# Substitutions in an antibody Fv against a DUF6894 protein

Target, a DUF6894 domain-containing protein from Caulobacterales: MRYFFQLSDGHVLTDDEGEVFDNLDSAKVEAARIAGEWLRDNADEFAHEGTLLVEVLDERRAVLATVAVEANAPTGTVH

Starting Fv (heavy chain H: and light chain L:, each numbered sequentially): VH: QVQLQQSGPELVRPGASVKMSCKASGYTVPIPGVHWVKQRPGQALEWIGMIKPKSGRTTLNQKFRGKATLNVDKSSNTAYMQLSSLTSEDSAVYYCARLLLSIAYWGQGTTLTVSS VL: DIQMTQSPASLSASVGETVTITCRASENIKYLLTWYQQKQGKSPQLLVYNAGALAEGVPSRFSGSGSGTQFSLKINSLQPEDFGGYFCQHSYSKVLTFGGGTKLEVK

The two are predicted to dock like this:
């Protein structure tokens, strides 16, 4: 089945080509890999925003799964 | 599941400022933006801007520069919008929303009436 | 900014009819087009995202189509609860814009 990947840090980046995988679990692994590559390349921006979503879409562009990454500060922490 | 609770209606005079709030509660999906939208009676929705709740970074519609100021309080999970130099053209319902493609959570709206 | 031109502005139809509402974007927005329903005095409710994906709980009589600059919302076999307002929105750029809206009224 062909899956599409959509990445958001508050703004949406689209995947026009997609990629074929045997099942949704394999597509979710690719979404996790995409998230990791984005974090590697955008670490400074992620340190400020602290939220990244990668969505796995079907051919109708319906969301089948979401990989979410968050960076959170502990409440009340003093340096 | 997620509820966006907005502050109550406001009746203010021209030239004043108003600050309205939007508090998220319930199960919270990590959605990266809080949007603000204006709707005058019988009219279309008008996008004011978005604020990223963790960084506080904003994107404003140019029409609302100098009019709207967006802020967040990270500790209370509450977004704020201040409108300044109010005129009758600012009378509207104002919505906050958390929007990401397949997800759209809208607050109930805050009615602002600017009247002499 | 990307302009969204929605038509018609108003539409009268009877229960059981099929209607189509359109949005045109001033620029290519790929598939990043959202449709909302809004009943008078209520917040918008999501119907369709990514041009053609139905939101959870939305009846299958609703369908969205299109890509690039031309988009449609079709409602088959109208039900009494379908009358109200409809809006499109793009999320292709940092600045979001809404269509002017369509008021769907009972004939």

All structures and binding outcomes here are computational predictions, not measurements.

## L:Y49L and L:A53E

On a quick pass, L:Y49L with L:A53E is predicted to hurt binding. Target residues carry no prefix, and here the relevant ones are Arg61, Ala62 and Val63. The framework residue L:Tyr49 rests against Ala62 and Val63 and hydrogen-bonds to the Val63 backbone, whereas leucine keeps no lasting contact. In CDR-L2, L:Glu53 retains alanine's contact with Ala62 and reaches Arg61, though without a salt bridge. Losing the tyrosine is a plausible cause, but the pairing leaves that open. The starting design remains the running best.

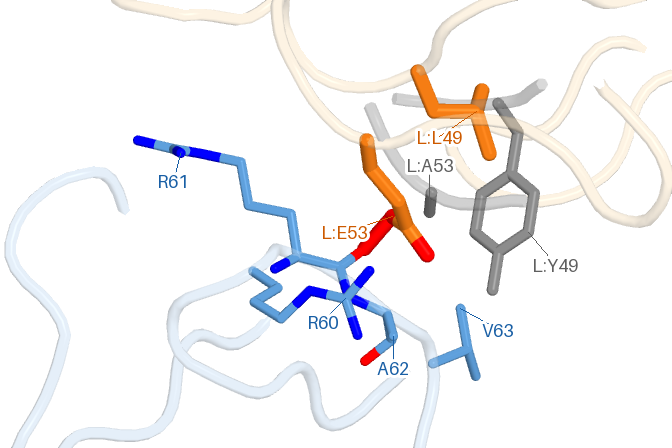
L:Y49L and L:A53E near target Arg61, Ala62 and Val63, with old side chains gray, new ones orange and target residues blue. Dashes in these pictures mark polar contacts in a single prediction; the description keeps to bonds found in a majority of the models.

## L:A53W

In the model, L:A53W appears to impair binding severely. L:Ala53 sits against Ala62, but with tryptophan there the complex cannot be placed reliably. The large ring may simply not fit beside this target loop. The substitution is dropped.

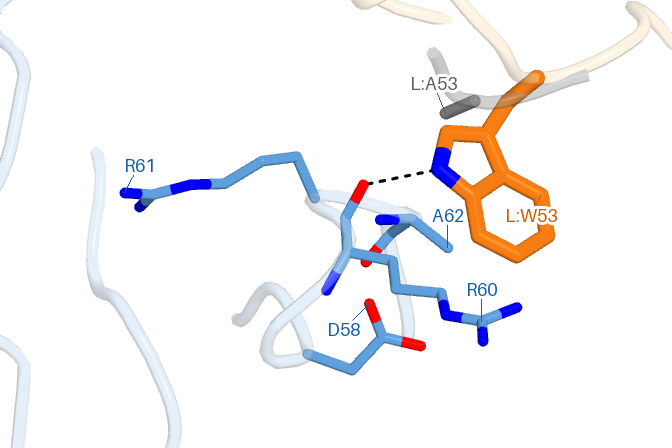
L:A53W with target Asp58, Arg60, Arg61 and Ala62.

## H:P32R and H:S55H

If H:P32R and H:S55H are engineered into this binder, the target is expected to find it a far looser partner. H:Pro32 in CDR-H1 nestles against Asp9, Gly10 and Thr51, while H:Ser55 in CDR-H2 touches His48 and hydrogen-bonds to Glu49. The variant yields no trustworthy arrangement of the complex. Both replacements are bulkier and could crowd the interface, but their effects cannot be separated. Neither is kept.

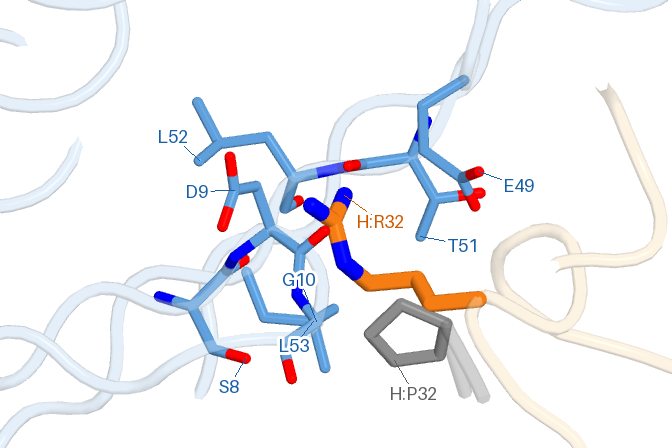
H:P32R, laid onto the earlier design's pose, near target Asp9, Gly10 and Thr51.

## H:L101N

The H:L101N variant's affinity is estimated to be higher than that of the running best. In CDR-H3, leucine lies against Gln6 and Val12. Asparagine gives up Val12 but hydrogen-bonds to Gln6 and Glu55, and H:Pro32 picks up Leu53. A small amide probably suits these polar strand residues because it offers hydrogen bonds that leucine cannot. This variant becomes the running best.

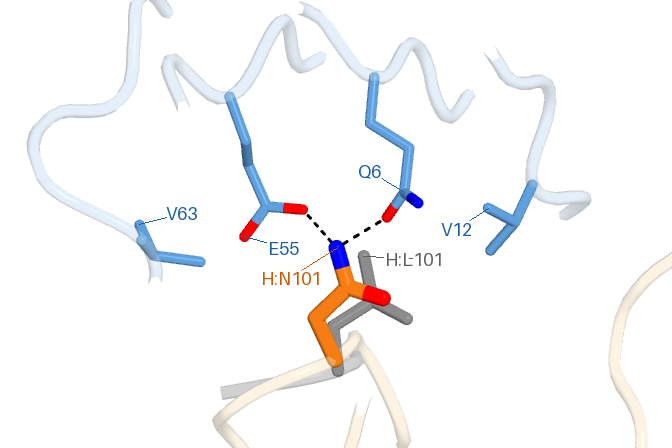
H:L101N among target Gln6, Val12, Glu55 and Val63.

## H:R57L and L:A53P

A quick pass predicts that H:R57L with L:A53P is binding-neutral. In CDR-H2, H:Arg57 only grazes Glu45, and leucine only grazes Glu49. L:Pro53 meets Ala62 just as alanine does, consistent with room for a compact side chain. Elsewhere, small gains accompany the loss of the H:Met50 contact with Gly10 and the H:Lys52 salt bridge to Asp9. The running best stands.

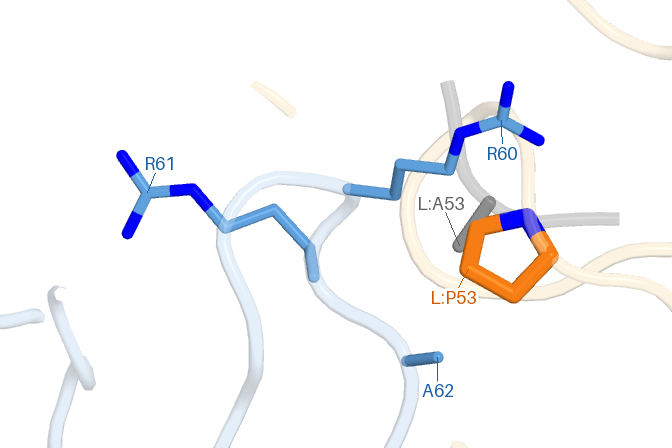
L:A53P beside target Arg60, Arg61 and Ala62.

## L:Y31P and L:S91R

Together, L:Y31P and L:S91R appear to impair predicted binding. L:Tyr31 in CDR-L1 spans Thr14 and Arg61 and hydrogen-bonds to the latter, while proline merely brushes Arg61. In CDR-L3, L:Ser91 has a faint contact with Val12, and arginine is similarly marginal at Gly10 and Val12. The missing tyrosine is the likelier cause, although an added charge with no partner could also cost something. Both are discarded.

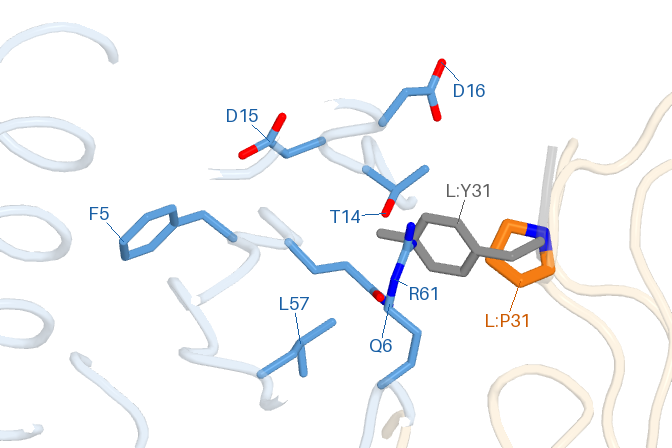
L:Y31P near target Thr14, Leu57 and Arg61.

## H:P30S

If H:P30S is introduced, the target is expected to find the binder an essentially unchanged partner. H:Pro30 in CDR-H1 leans on Glu70, and serine keeps that contact while adding a hydrogen bond. A new bond need not be a net gain, since both groups must give up water to form it. Proline stays.

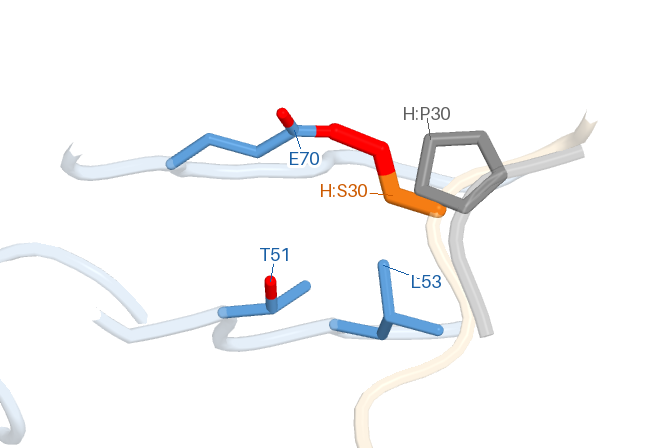
H:P30S with target Thr51, Leu53 and Glu70.

## H:S55V

The H:S55V variant's affinity is estimated to be lower than that of the running best. H:Ser55 now makes only slight contact with Glu49, whereas valine presses against both His48 and Glu49. H:Met50 loses Gly10 and H:Lys52 loses its Asp9 salt bridge, but those losses also occur in the neutral H:R57L/L:A53P variant, so they do not explain the decline. A branched hydrophobic group may suit this polar spot poorly. Serine is retained.

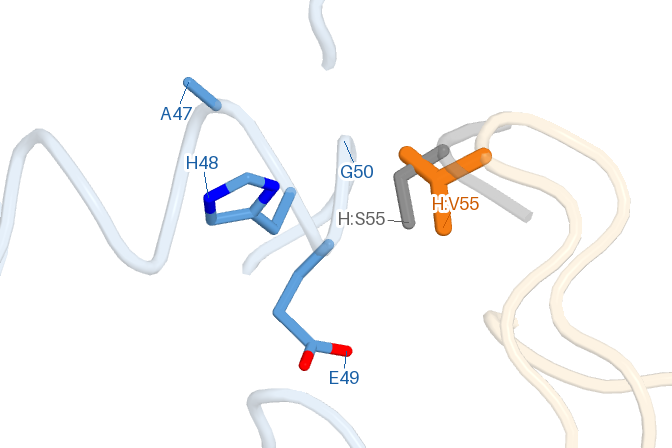
H:S55V beside target His48, Glu49 and Gly50.

## L:G52A

On a quick pass, L:G52A seems binding-neutral in the model. Glycine and alanine at this CDR-L2 position both skim Arg60, so the added methyl group apparently finds little to engage. The running best keeps glycine.

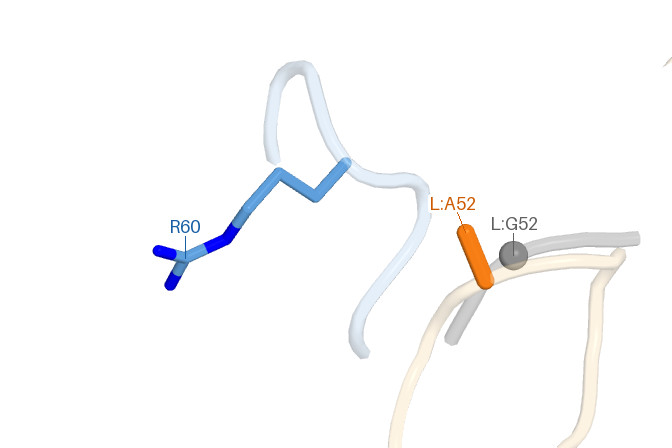
L:G52A next to target Arg60.

## L:Y49N

L:Y49N appears to impair modelled binding severely. Asparagine loses the tyrosine's packing against Ala62 and Val63 and its bond to the Val63 backbone, leaving only a glancing contact with Arg61. A new hydrogen bond from H:Ser102 to Glu55 does not compensate. This single substitution shows that L:Tyr49 matters in the predictions, probably because its ring covers a nonpolar patch while carrying the hydroxyl to the backbone. Tyrosine stays.

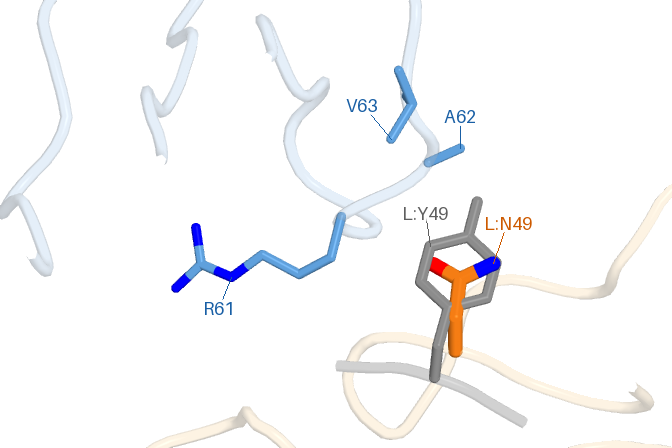
L:Y49N facing target Arg61, Ala62 and Val63.

## H:N101Y

If H:N101Y is built in, the target is predicted to find the binder a looser partner. Tyrosine lies across Gln6, Val12 and Glu55 but lacks asparagine's hydrogen bonds to Gln6 and Glu55. Both leucine and tyrosine touch Val12 and both fare worse than asparagine, which suggests that well-placed polar bonds count for more than bulk here. H:Asn101 is kept.

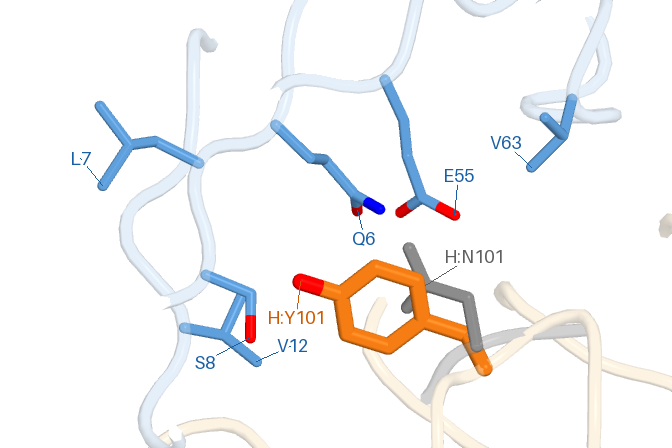
H:N101Y among target Gln6, Val12, Glu55 and Val63.

## L:Y31F and L:Y49T

With L:Y31F and L:Y49T, affinity is estimated to be far lower than that of the running best. L:Phe31 keeps Thr14 and Arg61 and extends to Gln6 and Leu57, but loses the hydrogen bond to Arg61. L:Thr49 has no persistent hold on the target, forfeiting Ala62 and Val63. Given the L:Y49N result, position 49 could account for much of the drop, and the value of the L:Tyr31 hydroxyl remains unresolved. Neither substitution is carried forward.

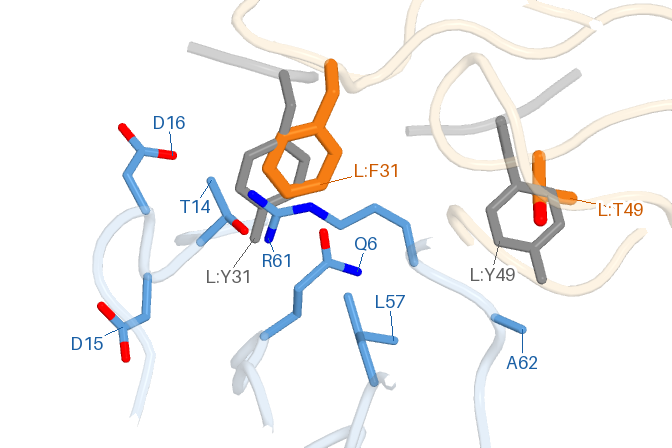
L:Y31F and L:Y49T with target Gln6, Thr14, Leu57, Arg61 and Ala62.

## L:Y49F and L:K94L

A quick pass predicts that L:Y49F with L:K94L hurts binding. Phenylalanine preserves the packing against Ala62 and Val63 but cannot bond to the Val63 backbone. In CDR-L3, leucine touches His11 as lysine does. Heavy-chain contacts with Asp9, Gly10 and Leu53 also slip. The result fits a role for the L:Tyr49 hydroxyl, though L:K94L may share the cost. The running best is unchanged.

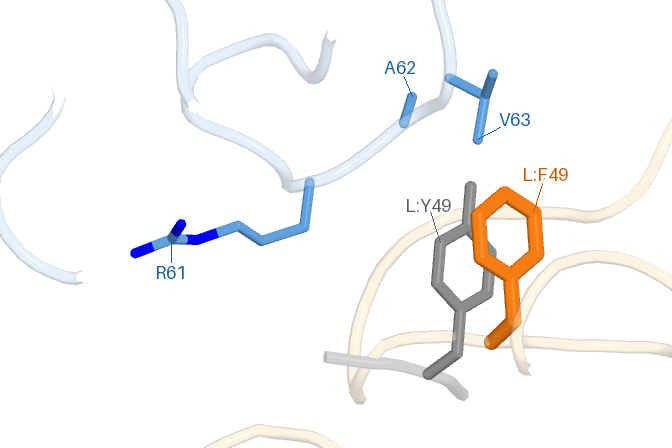
L:Y49F against target Arg61, Ala62 and Val63.

## H:S102A and H:I103A

H:S102A with H:I103A appears to improve predicted binding. In CDR-H3, H:Ser102 hardly reaches Val63, whereas alanine settles against it, a sensible match of nonpolar groups. Position 103 makes no consistent target contact as either isoleucine or alanine, so any effect there is presumably indirect, perhaps through loop shape. Elsewhere, H:Val29 gains Leu53, H:Pro30 gains Ala68 and H:Lys74 gains Glu49. The credit belongs to the pair, which enters the running best.

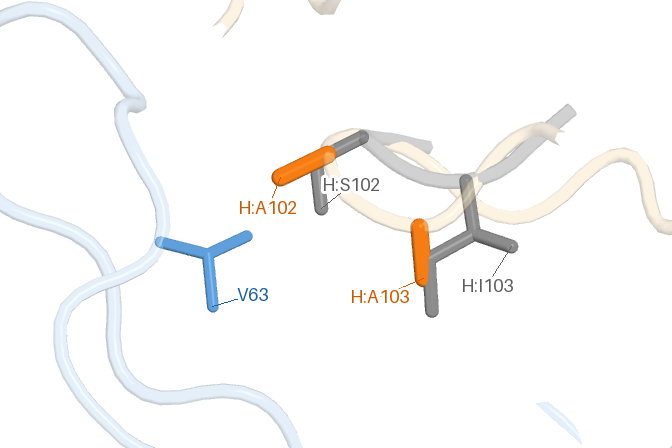
H:S102A and H:I103A near target Val63.

## H:V29I and H:A103T

If H:V29I and H:A103T are added, the target is expected to find the binder a tighter partner. In CDR-H1, isoleucine keeps valine's contact with Leu53 and, being one carbon larger, also reaches Thr66. H:Thr103, like alanine, does not engage the target, and L:Asn50 loses a hydrogen bond to Gln6. Fuller coverage of the target's strands is a plausible reason for the gain, but an indirect contribution from threonine cannot be excluded. Both are carried forward.

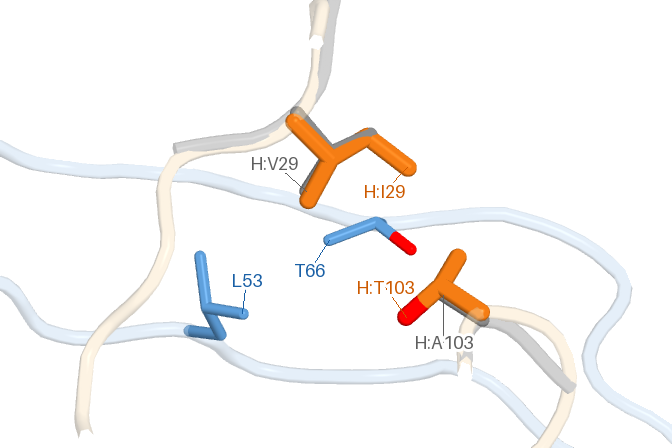
H:V29I and H:A103T with target Leu53 and Thr66.

## The overall best design

Final sequence: VH: QVQLQQSGPELVRPGASVKMSCKASGYTIPIPGVHWVKQRPGQALEWIGMIKPKSGRTTLNQKFRGKATLNVDKSSNTAYMQLSSLTSEDSAVYYCARLLNATAYWGQGTTLTVSS VL: DIQMTQSPASLSASVGETVTITCRASENIKYLLTWYQQKQGKSPQLLVYNAGALAEGVPSRFSGSGSGTQFSLKINSLQPEDFGGYFCQHSYSKVLTFGGGTKLEVK

This design differs from the start by H:V29I, H:L101N, H:S102A and H:I103T. It is predicted to bind far better, and its interface is modelled with confidence.

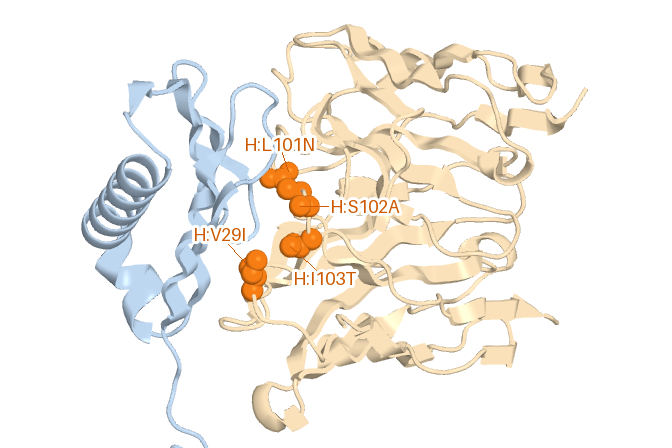
The final complex, with the target pale blue, the binder pale orange and side chains that differ from the start as orange spheres.

## What this target wants from a binder

The predictions most clearly favor tyrosine at L:49, with its ring over Ala62 and Val63 and a hydrogen bond to the Val63 backbone. They also favor a small amide at H:101, which in the final model bonds to Glu55 and touches Val63.

Around Leu53, they favor nonpolar packing from H:Ile29, H:Pro30, H:Pro32 and H:Leu100, although serine is tolerated at H:30. L:Tyr31, which finally bonds to Thr14 and lies against Leu57 and Arg61, is worth keeping. So are H:Ala102 and H:Thr103, though the evidence for these three comes only from paired substitutions.

The target's acidic residues meet positive side chains in the final model. H:Lys52 pairs with Asp9 and Glu45, H:Lys54 with Glu70, H:Arg57 with Glu45, H:Lys74 with Glu49 and L:Lys30 with Asp16. None is tested alone, and H:Arg57 is replaced in an earlier pair without predicted cost.

The predictions argue against replacing L:Tyr49, and against tryptophan at L:53, valine at H:55, and leucine or tyrosine at H:101. Larger side chains at H:32 and H:55 together also fare poorly. Extra contact alone is an unreliable guide: the modelled interface favors side chains that match the space and polarity of the target surface they face.